Designing a nanobody against phospholipid-metabolizing enzyme A-C1

The target is phospholipid-metabolizing enzyme A-C1 from scallops (Pectinidae), or possibly one domain of it: MKGFFRKIKGSLECFSASSTDLSKSLSCVESIRSQRARIERSLRKRKRGDMIKMIRKGFLHYAIYIGRDKIVDLVADNGGEVSSRNLYETVGDSECAIDNYLDEQRSPYSKRRVVQRALLSIADQHIYSLGTYNCEHFATWCRYGYKCCHQPCEVAAMFGAISESSLSSS

The binder starts as this 114-residue nanobody: DVQLQESGGGLVQAGGSLRLSCAASGSITSFLAVGWWRQAPGKEREFVARILKSGDIKLADSVKGRFTISIDSAENTLALQMNRLKPEDTAVYYCFAINDRLYWGQGTQVTVSS

This is the structural model for those sequences.
């Protein structure tokens, strides 16, 4: 429920209850518009089923774009939870890119099938072991049916440095 | 847009039964998955049960043997039969459906008194 009903960060930051906050509210709106413009420039060509890379401090976060400015990703909440979240709020201040990095090595599923796999994971929540399954594994599984993580294991520890042999058995 | 409407919630004593229904504005059998989640006060949401279009059924371990999920094609509804209810089953129950999007109902309250 946390990730499912979470308030949009930008909306909360811009909410103000006083007249002296009007100037701050206008500045917050301008900041949100600037952030959204930056994200749009980076992700303008995004299509449903694309993997979206977000450069966090010390690691890469991956999500599946499902259209209508929404993504599906695996996050650490409750030991690993798949949820649908707002694209702009999830990217936040991070640099981002469309990054379907296995397209030349693997045939991706159709965009429709990628989105369906992502959404069904919300419906069929598994208990994800963050030591064995992370956000990058989730995204590559959705798009390719193949679990892959190429970022360093320590950096992806919350996000799961996973033995390929452990994941391929399922 | 698909609309989902739950019904059948209420107050019941422990050991009792309730049957929840979820009506869909579109054909219930056309979705890739339909099912139920629940959220108790102050707790995280919890998966309860779902049916895939293939007919494959999954239930949460906490409800196996007590709950049954089914589709009534004639009534175009998803049902959750809840037997041997426990106080721990008290929650708002949400119907969901998946096609190219994820849809949720508004929820129906189930309260199990000890």
């Amino acid at each position: 429920m946390k990730g499912f009903f979470r308030k949009i960060k930008g909306s909360l930051e811009c909410f103000s209850a006083s007249s002296t906050d009007l100037s701050k509210s206008l500045s917050c709106v301008e900041s949100i518009r600037s952030q959204r413009a930056r994200i749009e420039r980076s992700l303008r060509k995004r299509k449903r089923g694309d993997m979206i890379k977000m450069i966090r401090k010390g690691f890469l976060h991956y999500a599946i774009y499902i259209g209508r400015d929404k993504i599906v990703d695996l996050v650490a909440d409750n030991g690993g939870e798949v949820s649908s979240r707002n694209l702009y709020e999830t990217v936040g201040d991070s640099e981002c890119a469309i990054d379907n990095y296995l397209d030349e090595q693997r045939s991706p599923y159709s965009k429709r099938r990628v989105v369906q796999r992502a959404l069904l994971s919300i419906a069929d929540q598994h208990i994800y072991s963050l030591g064995t399954y992370n956000c990058e594994h989730f995204a590559t599984w959705c798009r390719y049916g193949y679990k892959c993580c190429h970022q360093p294991c320590e950096v992806a520890a919350m996000f799961g440095a996973i033995s390929e042999s452990s994941l391929s058995s399922s | 847009d698909v609309q989902l409407q739950e019904s059948g919630g209420g107050l019941v004593q422990a050991g009792g039964s309730l049957r929840l229904s979820c009506a869909a504005s579109g054909s219930i059998t056309s979705f890739l998955a339909v099912g139920w989640w629940r959220q108790a006060p102050g707790k995280e949401r919890e998966f309860v049960a779902r049916i895939l279009k293939s007919g494959d059924i999954k239930l949460a371990d906490s409800v196996k043997g007590r709950f049954t999920i089914s589709i009534d094609s004639a009534e175009n509804t998803l049902a959750l039969q809840m037997n041997r209810l426990k106080p721990e089953d008290t929650a708002v129950y949400y119907c969901f459906a998946i096609n190219d999007r994820l849809y949720w109902g508004q929820g129906t309250q189930v309260t199990v008194s000890s």

The site on the target includes a helix bearing R112, Q116, the nonpolar L119, L120, I122 and A123, and the acidic D124, followed by Q125 and H126 in a loop. Nearby strands and loops contribute I66, S84 and the basic R48, R68 and K70.

All structures and effects here come from computer predictions, not measurements. Every mutation is in the binder, and numbering runs sequentially along each chain rather than by an antibody scheme. The starting design, our first running best, cannot be placed on the target with confidence.

Does L102D, in the CDR3 loop, compromise recognition of the target? No, predicted recognition improves greatly. The nanobody now takes a definite position, with its D102 forming a salt bridge to target K70, hydrogen bonding to target S84 and resting against target L119. Leucine can make neither polar bond, which probably explains the gain. This mutant becomes the running best.

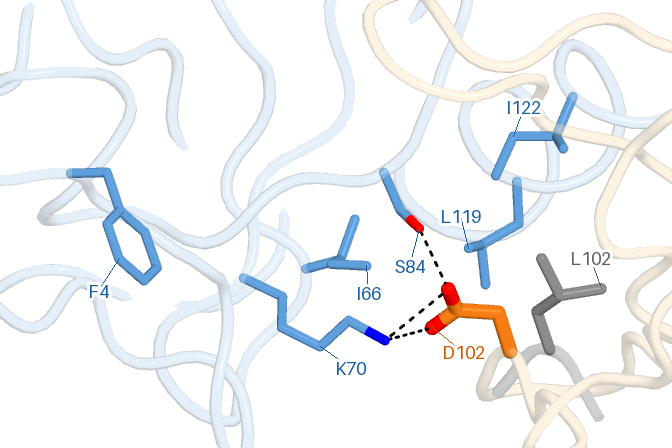
L102D is shown with the old side chain in gray, the new in orange, and target residues including K70, S84 and L119 in blue. In every panel, a dashed line is a polar contact in that particular model; the text goes by what most predictions agree on, which may be fewer bonds.

How would you rate R50Q in CDR2 with N99F and D100L in CDR3: helps, hurts, or neutral? The combination hurts predicted binding badly, leaving no reliable pose. In the running best, binder R50 pairs with target D124, lies against target A123 and hydrogen bonds to its backbone. Binder N99 only grazes the helix, while binder D100 bonds through its backbone to target R48. Losing the arginine's charge is a plausible cause, but the three mutations cannot be separated here.

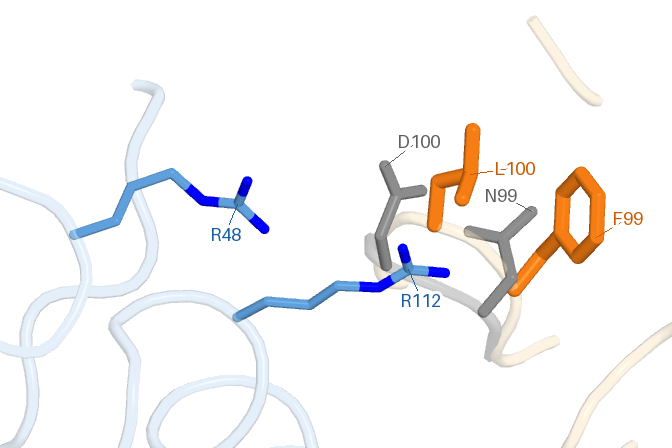
D100L and N99F are overlaid on the earlier pose beside target R48 and R112.

What do R50W and I98D do to affinity for the target? They lower predicted affinity sharply, and the binder's placement becomes uncertain. Tryptophan cannot keep the salt bridge to target D124, and I98D puts a charge where CDR3 lay against the nonpolar target L119. Either could be costly.

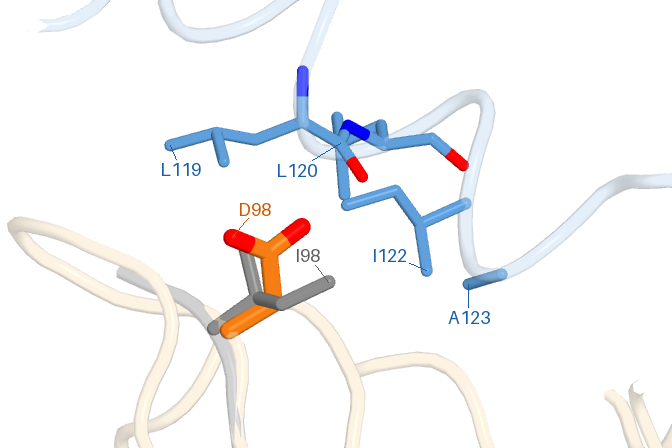
I98D is overlaid on the earlier pose beside target L119, L120, I122 and A123.

Is the A33P mutant, altered in CDR1, worse at binding the target than the running best? Yes, it is predicted to be far worse, with no dependable pose. Binder A33 only brushes target L120 and A123, so its contacts hardly explain this. Proline restricts the backbone and removes an amide hydrogen, which may distort the binder locally.

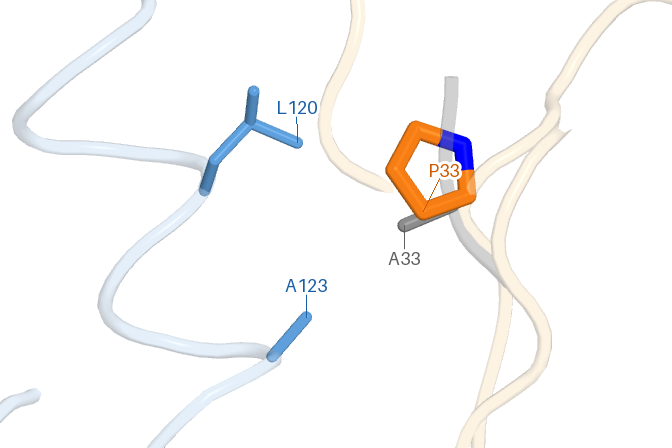
A33P is overlaid on the earlier pose beside target L120 and A123.

Does I98L strengthen or weaken the complex with the target? It weakens the modelled complex. Both side chains sit against target L119, so the contacts give no clear reason. Isoleucine branches closer to the backbone than leucine, and that shape may fit better here.

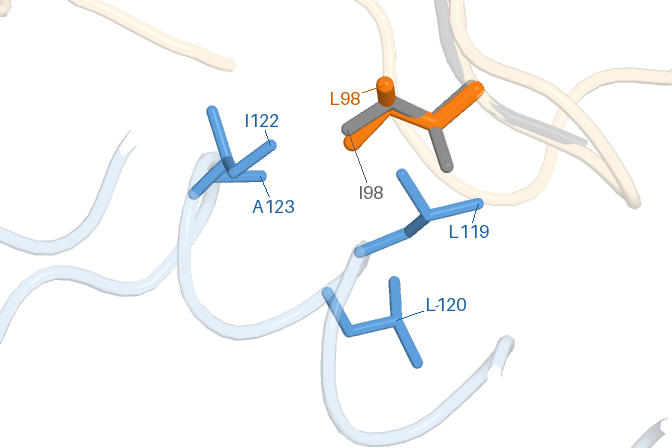
I98L is shown with target L119, L120, I122 and A123.

Does D102E compromise recognition of the target? Yes, predicted recognition is compromised. Glutamate keeps the bonds to target K70 and S84 but gives up the contact with target L119. Binder W37, F47 and W104 also lose their respective contacts with target E81, Q125 and I122. Accommodating one extra methylene may loosen the fit elsewhere.

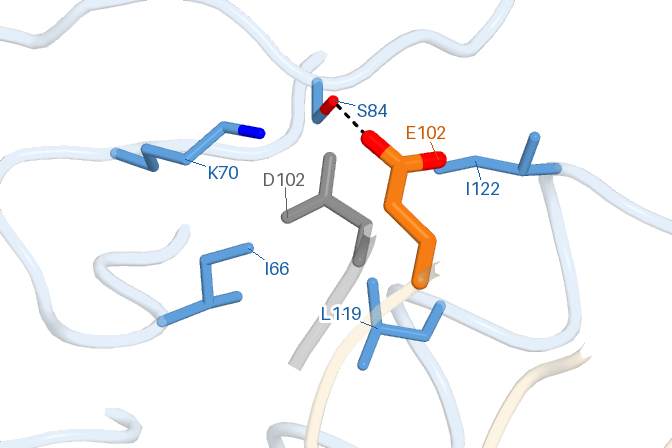
D102E is shown with target K70, S84, L119 and I122.

Would you rate N99Y, R101L and D102Q together as helpful, harmful or neutral? They harm predicted binding, and the pose shifts. Binder Y99 only grazes target L119. Binder L101 removes a positive charge from beside target R68 and rests against target I66, R68 and K70, while binder D100 gains a salt bridge to that arginine. However, binder Q102 trades the bonds to target K70 and S84 for contact with target I122. Binder K58 loses its salt bridge to target D124, and binder W37 and W104 lose contacts too. The losses seem to outweigh the gains.

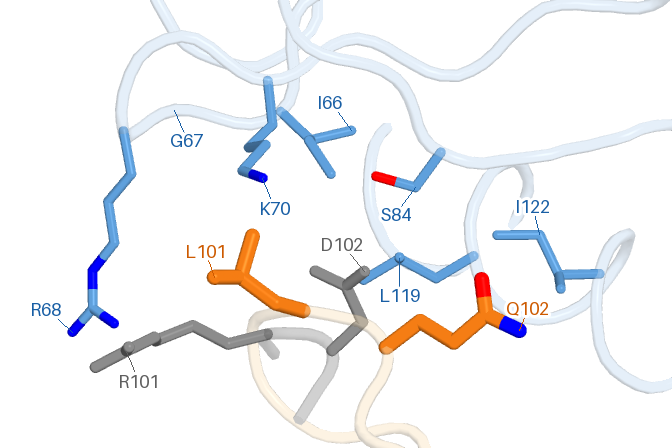
D102Q and R101L are shown with target I66, R68, K70, S84 and I122.

Can you tell what K58Q in CDR2 and D102N do to affinity? They lower predicted affinity steeply, and no trustworthy pose remains. Each replaces a charge with a neutral amide, removing the partners of target D124 and K70 respectively. Losing both salt bridges is probably too much, though each mutation's share is unknown.

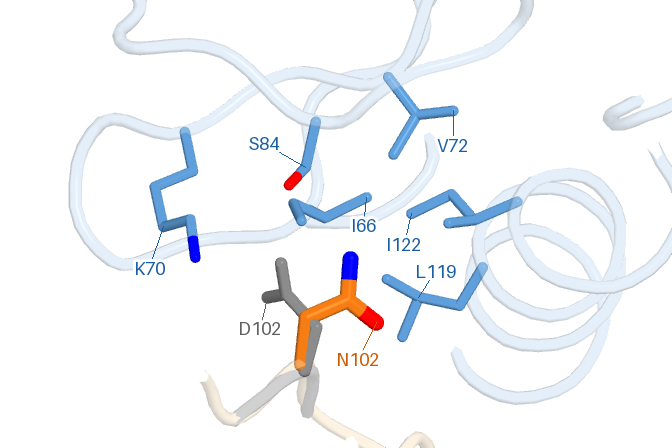
D102N is overlaid on the earlier pose beside target K70, S84 and L119.

Is the K58R mutant worse at binding than the running best? No, it is predicted to be about equivalent. Arginine preserves the positive charge and the salt bridge to target D124, and its added contact with target H126 brings no evident benefit. The running best keeps K58.

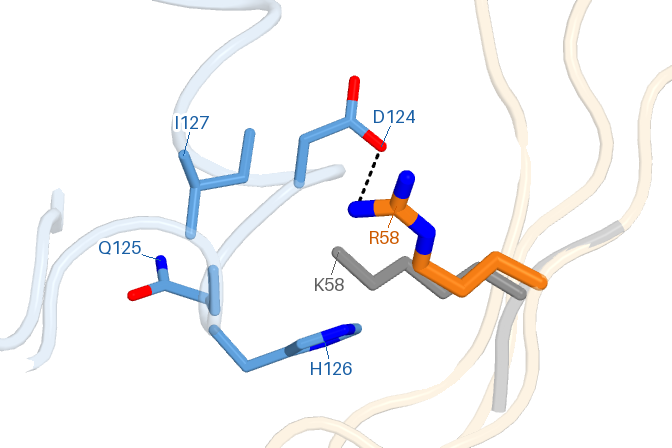
K58R is shown with target D124, Q125 and H126.

Does L32Y, in CDR1, strengthen or weaken the complex? It weakens the computed complex. Leucine nestles against target Q116, whereas tyrosine only skims target R112, Q116 and L120. The larger ring seems to fit less snugly, and new contacts from binder E44 to target D77 and binder I98 to target I122 do not compensate.

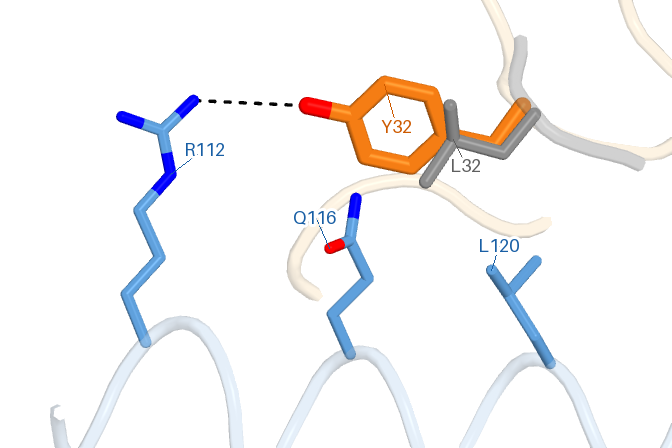
L32Y is shown with target R112, Q116 and L120.

Do R50N and D102P compromise recognition? Yes, predicted recognition suffers severely, and the binder has no settled position. Asparagine is shorter than arginine and has no charge to offer target D124, while proline cannot reproduce the bonds to target K70 and S84. Two likely anchors disappear together.

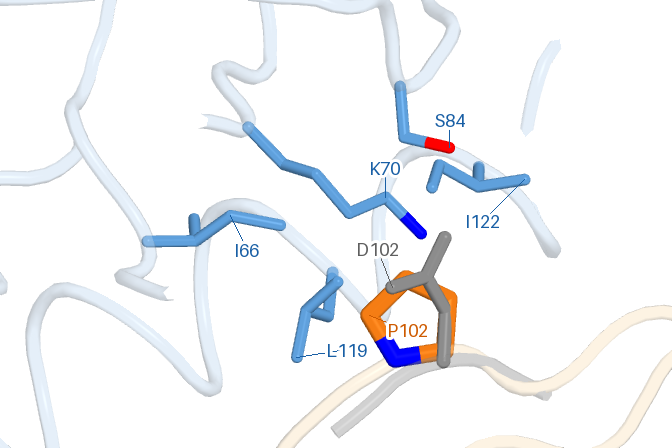
D102P is overlaid on the earlier pose beside target K70, S84 and L119.

Does pairing K58R with D102L help, hurt or make no difference? It hurts predicted binding. The restored binder L102 makes only glancing contact with target S84, L119 and I122, and binder W104 leaves target I122. Binder R58 hydrogen bonds to target H126 instead of pairing with target D124. Since K58R alone is about neutral, losing the aspartate is the likelier cause.

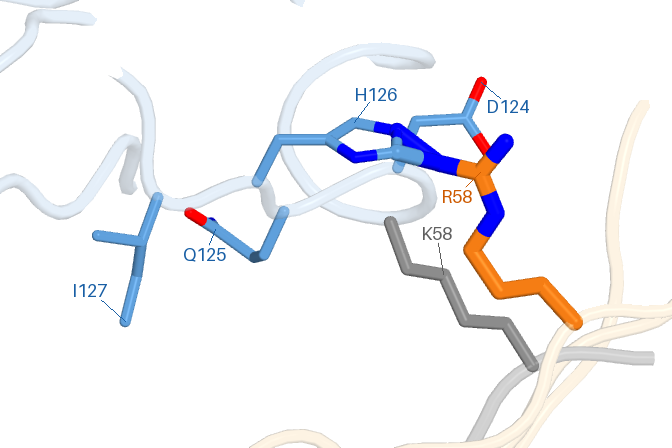
K58R is shown with target D124, Q125, H126 and I127.

What do L32V, R50T and the CDR3 mutation F96N do to affinity? They greatly lower predicted affinity, leaving no convincing pose. Valine has less reach toward target Q116, threonine cannot form a salt bridge with target D124, and asparagine replaces a ring that lay against target A123. All three could contribute.

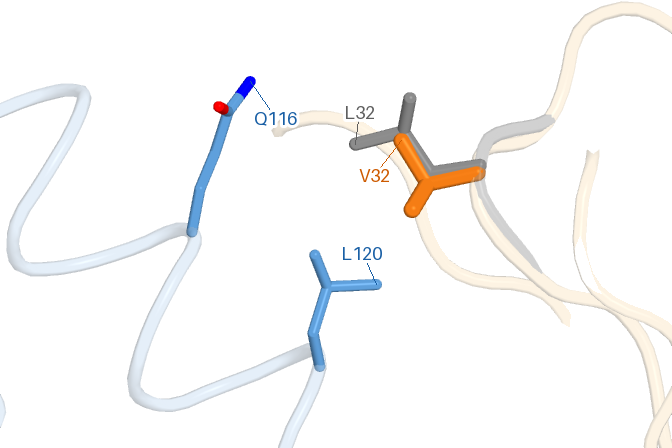
L32V is overlaid on the earlier pose beside target Q116 and L120.

Is the R50L mutant worse at binding than the running best? Yes, it is predicted to be far worse and cannot be placed reliably. This time the position is tested alone. Leucine offers nonpolar surface, but neither a charge for target D124 nor a side-chain hydrogen bond for the backbone of target A123. A need for those bonds would also fit the glutamine, tryptophan, asparagine and threonine mutants.

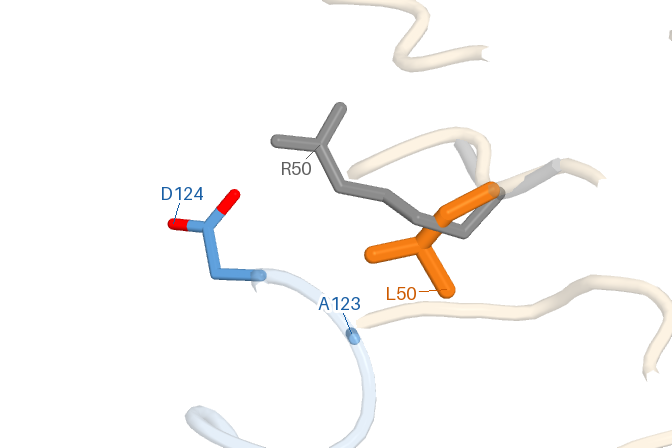
R50L is overlaid on the earlier pose beside target A123 and D124.

Do K58R, D100N and D102E strengthen or weaken the complex? They weaken the modelled complex. Binder N100 retains the backbone bond to target R48, but binder R58 leans on target H126 without a salt bridge to target D124. Binder E102 keeps its polar bonds and loses target L119, while binder W37, F47 and W104 shed the same contacts as with D102E alone. That repetition suggests the glutamate accounts for at least part of the loss.

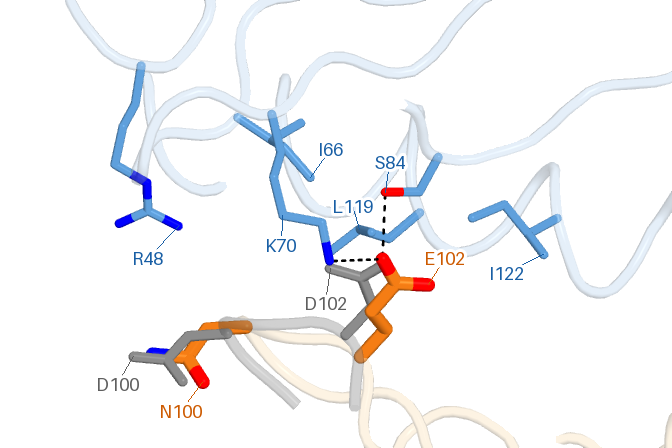
D102E and D100N are shown with target R48, K70, S84 and L119.

Do T29S, L52F and R101Y, one in each CDR, compromise recognition? No, predicted recognition improves greatly. Binder position 29 has no lasting contact before or after. Binder F52 reaches target D124, whereas leucine had no steady partner. Binder Y101 lies against target R48 and R68, replacing an arginine that sat near the latter's like charge. Aromatic rings can stack with arginine without that repulsion, which may help here. Binder D1 also gains a salt bridge to target R68, binder E44 meets target D77, and the backbone of binder R45 bonds to target N78. No single mutation can claim the credit, and all three join L102D in the running best.

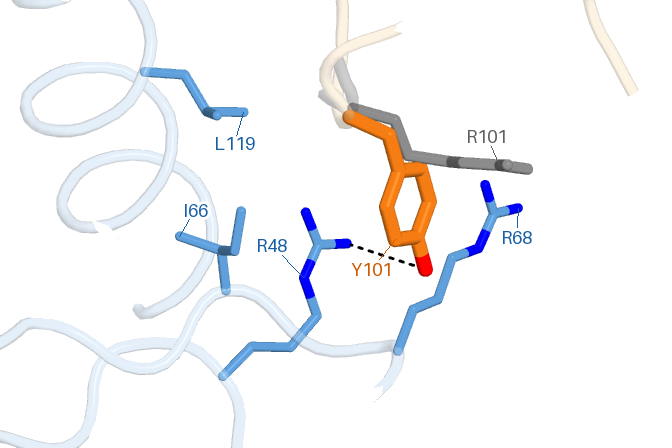
R101Y is shown with target R48, I66, R68 and L119.

How would you rate F96L with Y103N, both in CDR3: helps, hurts, or neutral? The pair helps predicted binding. Binder F96 rested against target A123, whereas L96 just brushes target I122. Binder W37 now meets target A123 instead of E81, perhaps using the space the ring vacates, and binder E44 no longer sits by the like-charged target D77. Binder position 103 grazes target R68 either way. The benefit may therefore be indirect, and could come from either mutation. Both enter the running best.

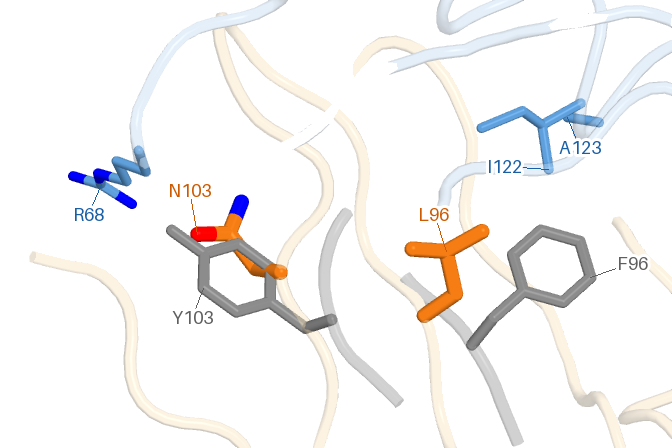
F96L and Y103N are shown with target R68, I122 and A123.

What do N99A, Y101D and D102E do to affinity? They lower predicted affinity sharply. Binder position 99 remains marginal, binder E102 keeps target K70, S84 and L119, and binder I98 gains target L120. The clearest loss is at binder position 101, where aspartate makes only faint contacts in place of tyrosine's close fit with target R48 and R68. Opposite charge may be a poor substitute for the ring, although D102E, unfavorable earlier on its own, may also contribute.

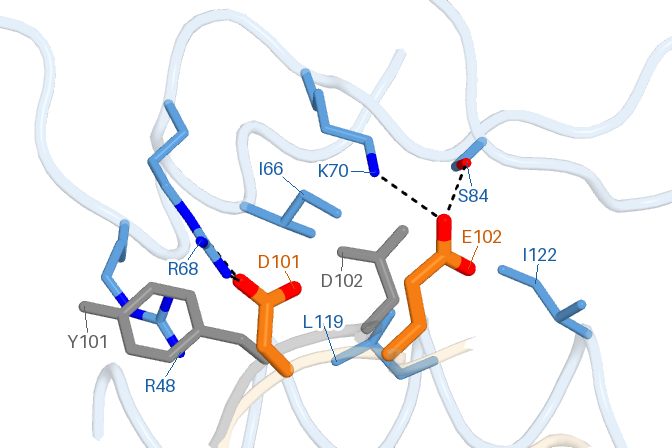
D102E and Y101D are shown with target R48, R68, K70, S84 and L119.

The best design overall carries T29S, L52F, F96L, R101Y, L102D and Y103N. It has a confidently modelled interface and is predicted to bind far better than the start: DVQLQESGGGLVQAGGSLRLSCAASGSISSFLAVGWWRQAPGKEREFVARIFKSGDIKLADSVKGRFTISIDSAENTLALQMNRLKPEDTAVYYCLAINDYDNWGQGTQVTVSS

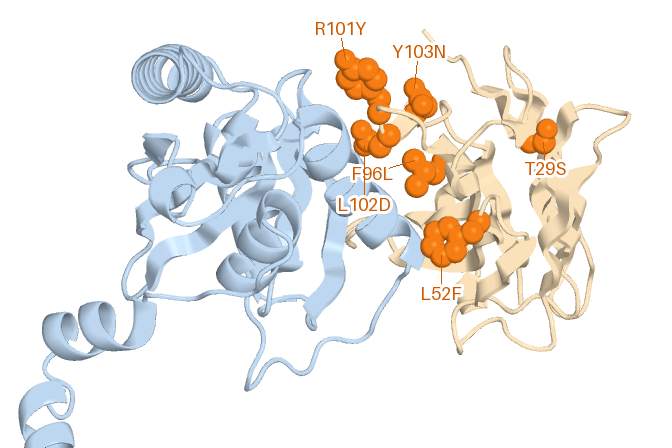
The whole final complex is shown with the target in pale blue, the binder in pale orange and side chains that differ from the start as orange spheres.

The predictions favor a binder with two charged anchors. One is aspartate at 102, which bonds to target K70 and S84 while fitting against target L119. The other is arginine at 50, which pairs with target D124 and bonds to the backbone of target A123 and D124. Single mutations support both choices.

Along the target helix, the models favor nonpolar side chains of particular shapes: binder I98 against target L119, binder L32 against target Q116 and L120, and binder W37 against target I122 and A123. Binder F52 on the helix and Y101 against target R48 and R68 also appear suitable, as do binder L96 and N103, though these are supported only in combination. In the final model, binder D1 and D100 add salt bridges to target R68 and R112 respectively, while binder F47 and K58 meet target Q125. Arginine appears tolerated at 58.

The predictions argue against replacing either anchor, even with glutamate at 102, and against proline at 33, tyrosine at 32 or leucine at 98. More tentatively, they favor an uncharged ring over either charge at 101. On this surface, a matching charge or a similar chemistry seems to pay only when the side chain's length and shape fit as well.